Client: The target is the sporulation protein YqfC from Alicyclobacillus: MSSWKQRLSQATTDWLGLPPDALLNVARVTCLDGRKVIVENATELVRVAENLIEIELPSQRLMIEGRDFVVTMVMRREIHVEGEVHKLTYQPVGGQAK

The starting antibody Fv, with heavy and light chains each numbered sequentially, is: VH: QVQLQQSAAELARPGASVKMSCKASGYLFGYSVIHWVKQRPGQGLEWIGYINLFRDTTEYNQNFKDKTTLTADKSSSTAYMQLNSLTSEDSAVYYCAREDLLKGLLYWGQGTLVTVSA VL: DIVLTQSPASLAVSLGQRATISCRASESVNYNGYDDLNWFQQTPGQPPKLLIYGATQLISGVPARFSGSGSGTDFSLNIHPMEEDDTAMYFCQQENEKSATFGGGTKLEIK

Predicted complex (target, then binder):
């Protein structure tokens, strides 16, 4: 049984002229009430500090700034961070020391 | 860069135990998953299990559950695999591999050869 | 547990021709729209090298002559044109939270 999620993704890629697999490597960042951030399709958890979480995405780097951060889940294709979120910033690839 | 350095080859007698290591560098060890894979000479790849260093949990292939013990030392960024009650069927190369969150088993150690001989 | 069945077990292909290796899973490896089916190459004395993840996604630095296709339970690795450096063992692999199962492998040679 195909899910409505799968059908929606297919329709979106067709309408934009994208290949069917274009969304497989696109990171999705969901911020819930400034207290939880869910990052889908991250490649690497680069840095974890009380005031900064740094996550490598397929094409960019995500900086989560705030306070009292705890990484609550790390699994294939998904990272969860809880804490007080003040700022979300995308940095170009190669903006940080390797 | 991510690197996994495995310990030297082991020569052991039947019935003994060996413990090999996989030392990681270039990434946050405590937020990663390390898999172990067996390969006997001229044969395919057998998944042994993994240790999830974030959750401090392990999963084992049922065929290896009583044969192997996976552990780690976060202070030294080193994962370990112990093989118990060795037999000639345990003679193989053993690999560690680190899971990339998107791409899976992208990073591999060089392998540790275990030879069990009477 | 998911069983991966590769075919053929051995394959000889002339230079410049197409090599096709198939992998069938005993149950779907599609997880929320993602086929967690990967392909590895292994030359003697070396660890496995990841070529393709997510059934179709080529790892950076892998030549474009490698491609993956399929979904659900039936997958293929294609190599076209076949080159001498492609002589190796090839494995499909699936991964979920409980296991990381490998196929039995396919030995690919130049005819």
């Amino acid at each position: 049984m195909s899910s409505w999620k799968q059908r929606l993704s297919q329709a979106t890629t067709d309408w934009l002229g994208l290949p069917p697999d274009a969304l497989l490597n696109v990171a999705r960042v969901t911020c819930l009430d400034g207290r939880k951030v869910i990052v889908e399709n991250a490649t690497e958890l680069v840095r974890v500090a009380e005031n900064l979480i740094e996550i490598e995405l397929p094409s960019q780097r995500l900086m989560i700034e705030g306070r009292d951060f705890v990484v609550t889940m790390v699994m294939r294709r998904e990272i969860h961070v809880e804490g007080e979120v003040h700022k979300l910033t995308y940095q170009p690839v190669g903006g940080q020391a390797k | 860069q991510v690197q996994l350095q495995q310990s030297a080859a082991e020569l052991a007698r039947p019935g003994a135990s060996v413990k090999m290591s996989c030392k990681a560098s270039g990434y946050l060890f405590g937020y990663s998953v390390i898999h172990w894979v067996k390969q006997r000479p001229g044969q395919g790849l057998e998944w042994i299990g993994y240790i999830n260093l974030f959750r401090d949990t392990t999963e084992y292939n049922q065929n290896f559950k009583d044969k192997t013990t996976l552990t780690a030392d976060k202070s030294s960024s080193t994962a370990y695999m112990q093989l118990n009650s060795l037999t000639s069927e345990d003679s193989a190369v053993y690999y560690c591999a680190r899971e990339d969150l998107l791409k899976g088993l992208l990073y591999w150690g060089q392998g540790t050869l275990v030879t069990v001989s009477a | 547990d998911i069983v991966l069945t590769q075919s053929p077990a051995s394959l000889a292909v002339s230079l410049g021709q197409r090599a096709t290796i198939s992998c069938r899973a005993s149950e779907s490896v599609n997880y929320n729209g993602y086929d967690d089916l990967n392909w590895f190459q292994q030359t003697p004395g070396q660890p496995p090298k990841l070529l393709i993840y997510g059934a179709t996604q080529l790892i950076s630095g892998v030549p474009a002559r490698f491609s993956g296709s399929g979904s659900g339970t039936d997958f293929s690795l294609n190599i076209h044109p076949m080159e001498e450096d492609d002589t190796a063992m090839y494995f499909c692999q699936q991964e979920n939270e409980k296991s990381a199962t490998f196929g039995g492998g396919t030995k690919l040679e130049i005819k």

Consultant: Every structure and binding outcome here is a prediction from a modeled complex, not a measurement.

Client: The first step is light N32->D, in CDR-L1. What happens?

Consultant: Predicted affinity rises. The asparagine only grazes target K5, whereas the aspartate hydrogen-bonds to target S3. That polar contact near the target's N-terminus may outweigh the packing that heavy L102 loses against target R77. The edit is carried forward.

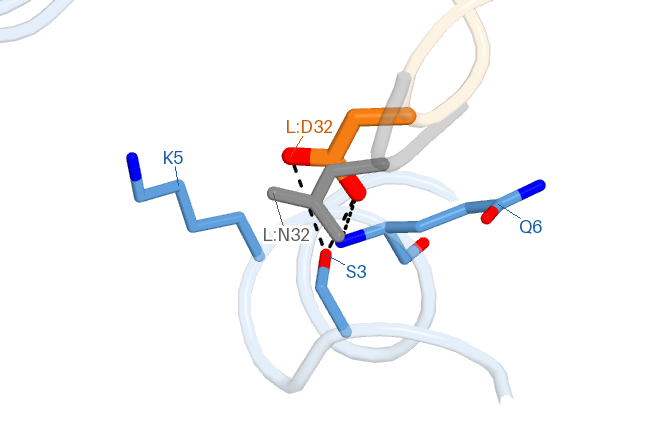
Light N32->D beside target S3, K5 and Q6, with the old side chain gray, the new one orange and target residues blue. The close-ups each come from a single predicted structure, whose polar contacts are dashed; the text follows the consensus of the predictions, so the two can differ.

Client: What about heavy Y31->L, in CDR-H1?

Consultant: Predicted affinity falls sharply. The tyrosine rests on target L45, V48 and V71, and with leucine the complex has no reliable pose. Both side chains can pack on nonpolar surfaces, so this patch probably needs the reach or flat shape of the ring.

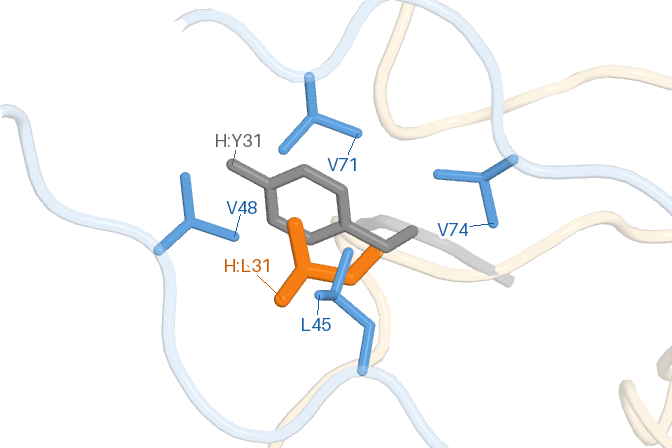
Heavy Y31->L with target L45, V48, V71 and V74.

Client: How does light Y53->V, in the framework, fare?

Consultant: It underperforms badly in silico. The tyrosine hydrogen-bonds to target N25, while valine makes no lasting contact. The pose shifts, heavy E99 loses its packing on target R76, and heavy D100 and L101 lose contacts with target T43. The bulky ring may help hold the target in position against CDR-H3.

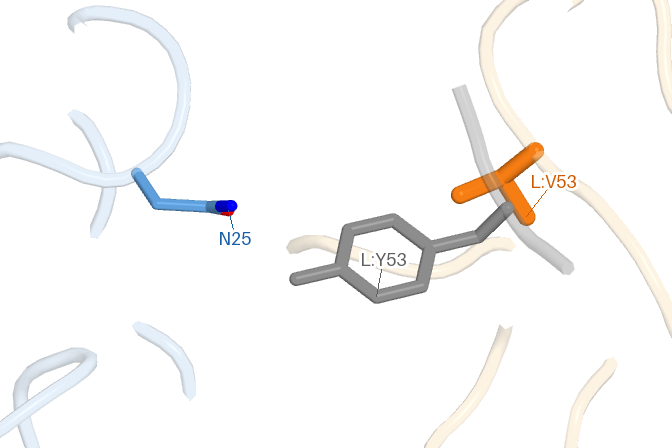
Light Y53->V with target N25.

Client: And heavy R98->N, in CDR-H3?

Consultant: Predicted binding is greatly reduced. The arginine forms a salt bridge with target E44, which the shorter, neutral asparagine cannot replace. Heavy D100 also stops sitting close to the like charge of target E44, but any relief from that seems too small to compensate.

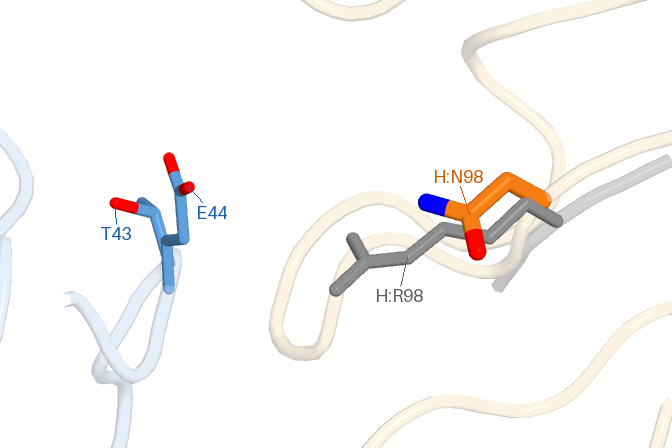
Heavy R98->N with target T43 and E44.

Client: What does light Y53->H do?

Consultant: Predicted binding is essentially unchanged, so the tyrosine stays. Histidine gives up the hydrogen bond to target N25 and only brushes that residue. Set beside the valine result, this suggests that an aromatic ring here matters more than the hydrogen bond.

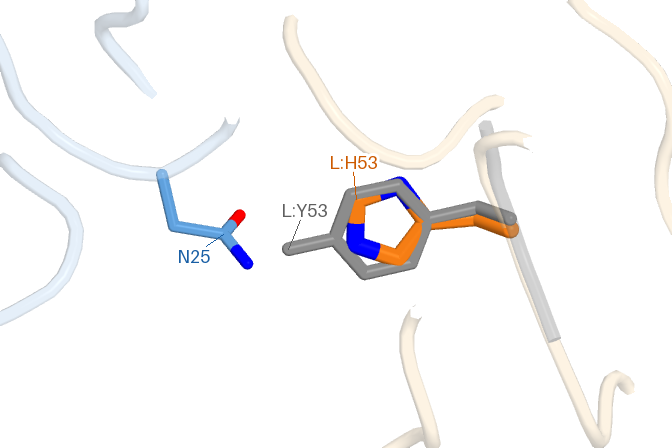
Light Y53->H with target N25.

Client: How about light E95->L, in CDR-L3?

Consultant: Predicted affinity holds about level, and the edit is not kept. The glutamate's salt bridge with target R76 gives way to leucine packing on the same residue. Arginine has a hydrocarbon stretch as well as a charged tip, so one kind of contact may stand in for the other.

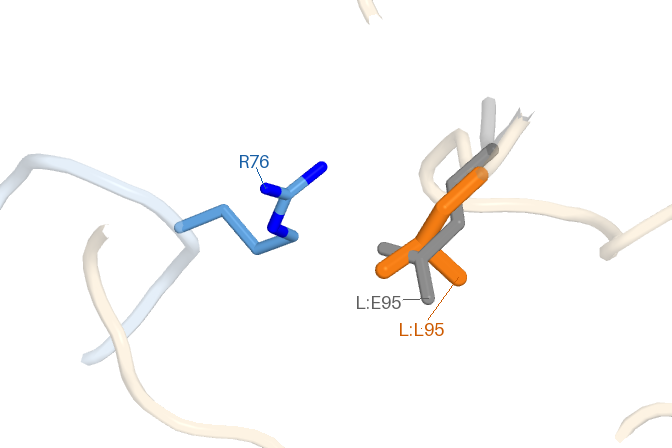
Light E95->L with target R76.

Client: What comes of heavy E99->Q, in CDR-H3?

Consultant: It is predicted to impair binding severely. Both side chains pack on target R76, so the contacts do not explain the drop. The glutamate does form a salt bridge with that arginine in the starting design, which hints that its negative charge still counts.

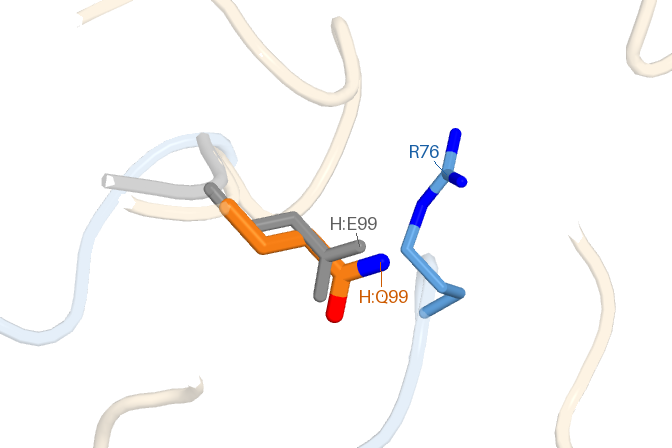
Heavy E99->Q with target R76.

Client: And light Y34->R, in CDR-L1?

Consultant: Predicted affinity is lower. Like the tyrosine, the arginine packs on target L24 and R77. It adds a hydrogen bond to the backbone of target L24, but brings its positive charge close to target R77.

Target R77 gains packing from heavy L102 and a salt bridge with light D36. Meanwhile, target R76 loses packing from heavy E99 and its hydrogen bonds to the backbones of heavy L101 and L102. Repulsion and a looser hold on target R76 probably outweigh the gains.

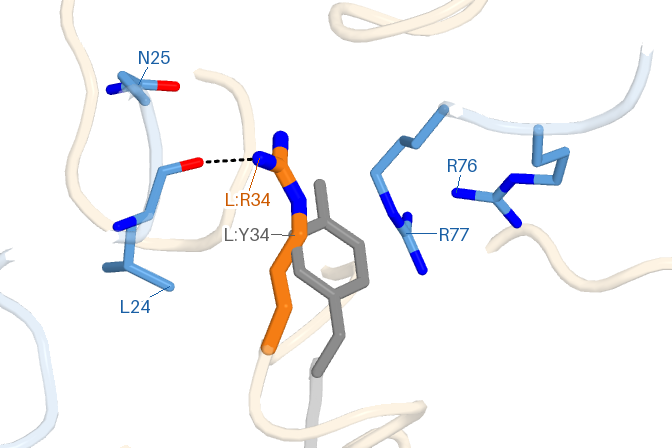
Light Y34->R with target L24, N25, R76 and R77.

Client: What is the result of heavy V33->T, in CDR-H1?

Consultant: It performs about the same in silico and is not adopted. Neither residue keeps a stable contact with the target, so a hydroxyl on a similarly sized side chain seems to have little to act on.

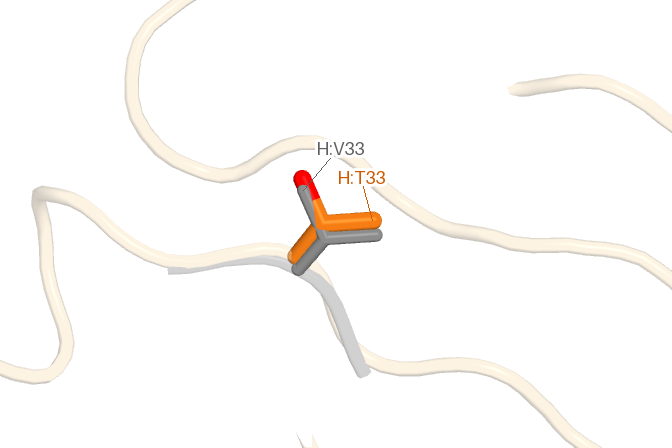
Heavy V33->T, with no target residue close enough to be drawn.

Client: How does heavy R98->G compare with the best design so far?

Consultant: Predicted affinity falls steeply. Glycine has no side chain to pair with target E44, and the antibody adopts a different pose. Glycine may also loosen the loop, but the loss it shares with asparagine is the salt bridge, making that the likelier common cause.

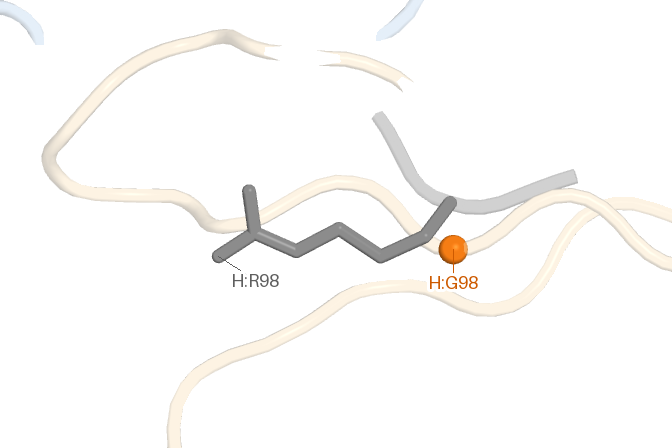
Heavy R98->G, with the old binder laid onto the new pose and no target residue close enough to be drawn.

Client: What about heavy F54->N, in CDR-H2?

Consultant: Predicted binding stays roughly where it is, and the phenylalanine is retained. Its ring lies along target V71, T72, M73 and V74, whereas asparagine hydrogen-bonds to the backbone of target V71 and M73. Exposed backbone on a strand can suit an amide well.

Heavy Y31 gains packing on target V74, and heavy V33 and Y50 on target M75. In exchange, heavy E99 loses its packing on target R76, and heavy D100 and L101 lose contacts with target T43. The changes appear to cancel.

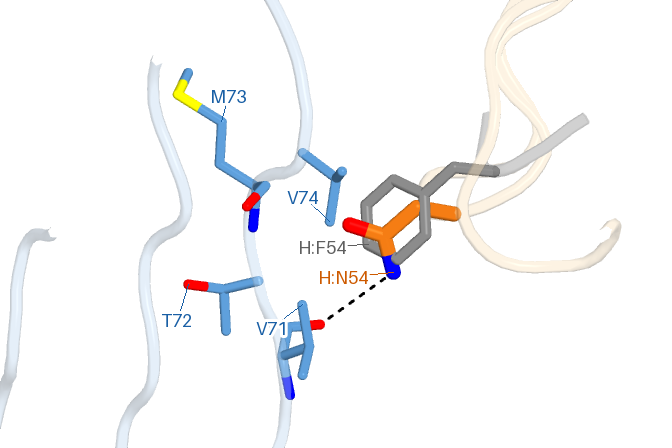
Heavy F54->N with target V71, T72, M73 and V74.

Client: And heavy L28->N, in CDR-H1?

Consultant: This edit is predicted to impair binding heavily. Leucine nestles against target L45, V46 and R47, and the asparagine variant yields no dependable pose. The two are similar in size, so the likely problem is a polar amide on a largely nonpolar patch.

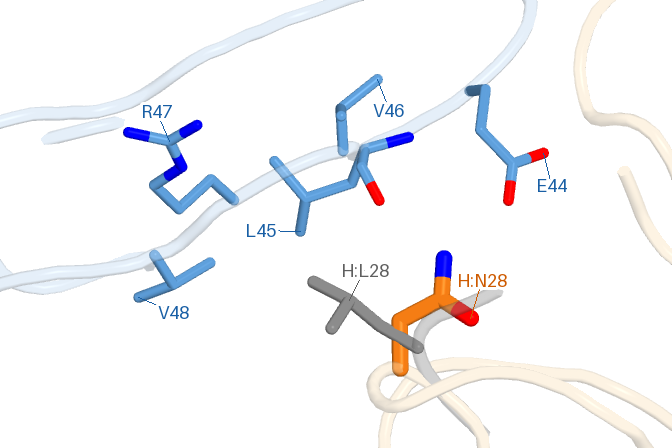
Heavy L28->N, laid onto the earlier design's pose, with target E44, L45, V46, R47 and V48.

Client: What happens with heavy D100->N, in CDR-H3?

Consultant: Predicted binding is improved. The aspartate packs on target T43 but sits near the like charge of target E44. Asparagine keeps the packing and hydrogen-bonds to both target E44 and the backbone of target T43. Heavy Y107 also gains a hydrogen bond and packing with target E44. Replacing a repelling charge with a hydrogen-bond donor plausibly explains the gain, and the edit joins light N32->D in the best design so far.

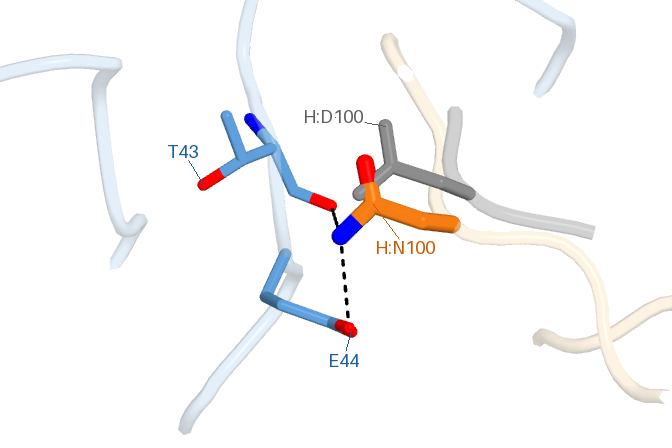
Heavy D100->N with target T43 and E44.

Client: How does light Y53->G do?

Consultant: Predicted affinity is much lower. In the best design so far, the tyrosine both hydrogen-bonds to and packs on target N25, and glycine does neither. Heavy Y107 also loses packing on target E44, as does light Q57 on target L24. This fits the idea that a ring here supports the surrounding interface.

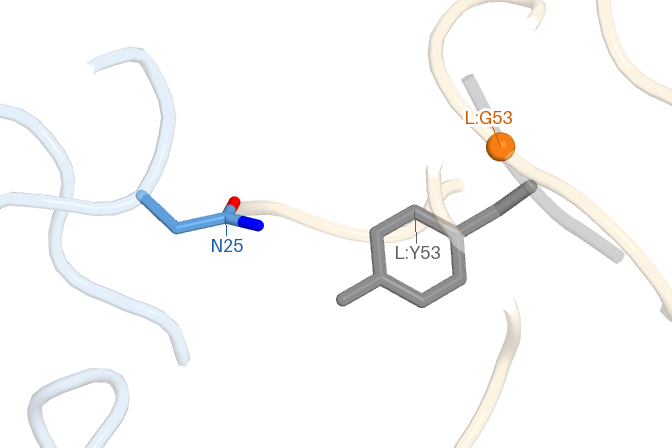
Light Y53->G with target N25.

Client: What about heavy Y31->P?

Consultant: It underperforms by a wide margin in silico. Proline touches target L45 and V74 but misses the tyrosine's contacts with target V48 and V71, and heavy Y107 no longer packs on target E44. Like leucine, proline probably cannot span the patch, and it may also constrain the loop.

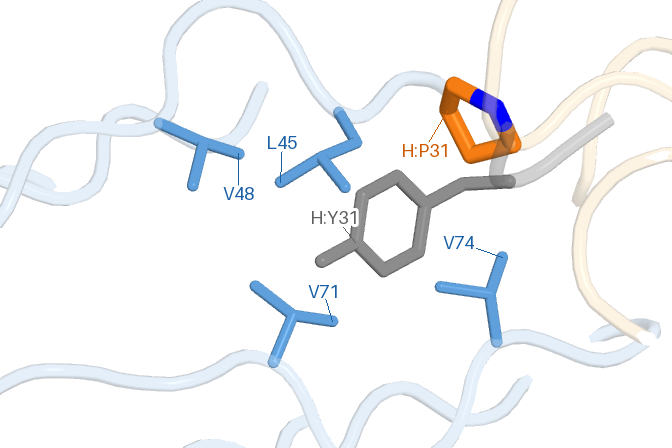
Heavy Y31->P with target L45, V48, V71 and V74.

Client: And heavy N100->H?

Consultant: Predicted binding is reduced. Histidine keeps the packing and backbone hydrogen bond with target T43, but neither it nor heavy Y107 hydrogen-bonds to target E44. Heavy L101 also loses its backbone pairing with target T43 and its packing on target V74. Removing the negative charge appears to be only part of the story, with the compact amide fitting better than a ring.

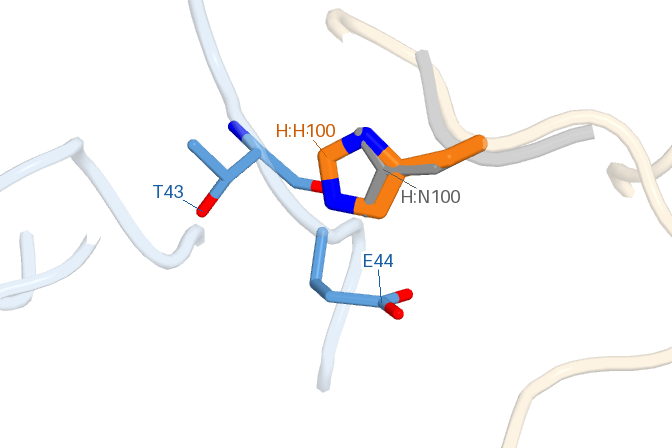
Heavy N100->H with target T43 and E44, the old binder laid onto the new pose.

Client: Which design is best overall?

Consultant: The one carrying light N32->D + heavy D100->N. Its predicted affinity is far higher than that of the starting design, and its interface is modeled with confidence. The sequence is: VH: QVQLQQSAAELARPGASVKMSCKASGYLFGYSVIHWVKQRPGQGLEWIGYINLFRDTTEYNQNFKDKTTLTADKSSSTAYMQLNSLTSEDSAVYYCARENLLKGLLYWGQGTLVTVSA VL: DIVLTQSPASLAVSLGQRATISCRASESVNYDGYDDLNWFQQTPGQPPKLLIYGATQLISGVPARFSGSGSGTDFSLNIHPMEEDDTAMYFCQQENEKSATFGGGTKLEIK

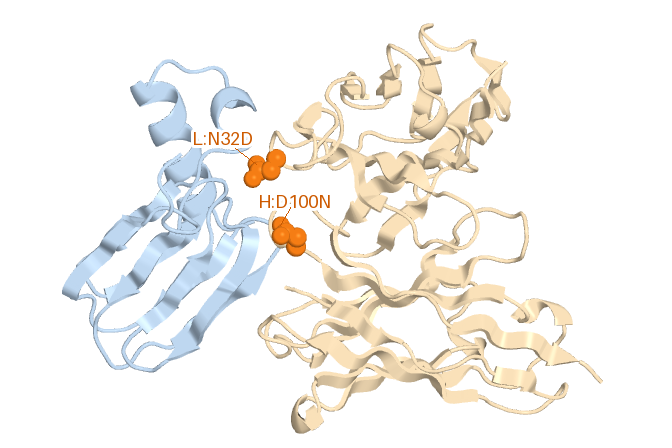
The whole final complex, with the target pale blue, the binder pale orange and side chains that differ from the start as orange spheres.

Client: What does this target want from a binder?

Consultant: The predictions favor nonpolar cover for the target patch around L45, V48 and V71, from leucine at heavy 28 and tyrosine at heavy 31. At target E44, they favor arginine at heavy 98 for a salt bridge and asparagine at heavy 100 for hydrogen bonding. Near target R76, they prefer glutamate at heavy 99, and near target N25, an aromatic ring at light 53. Aspartate at light 32 helps, though its partner shifts, and in the final model it packs on target M1. Heavy L101 and L102 add packing and backbone hydrogen bonds, but no step tests them.

Heavy 33, heavy 54 and light 95 each tolerate the one substitution tried. The predictions argue against a negative charge beside target E44, a positive one at light 34 beside target R77, and neutral replacements for heavy R98 or E99. They also disfavor a polar residue at heavy 28 and small or aliphatic replacements for the rings at heavy 31 and light 53.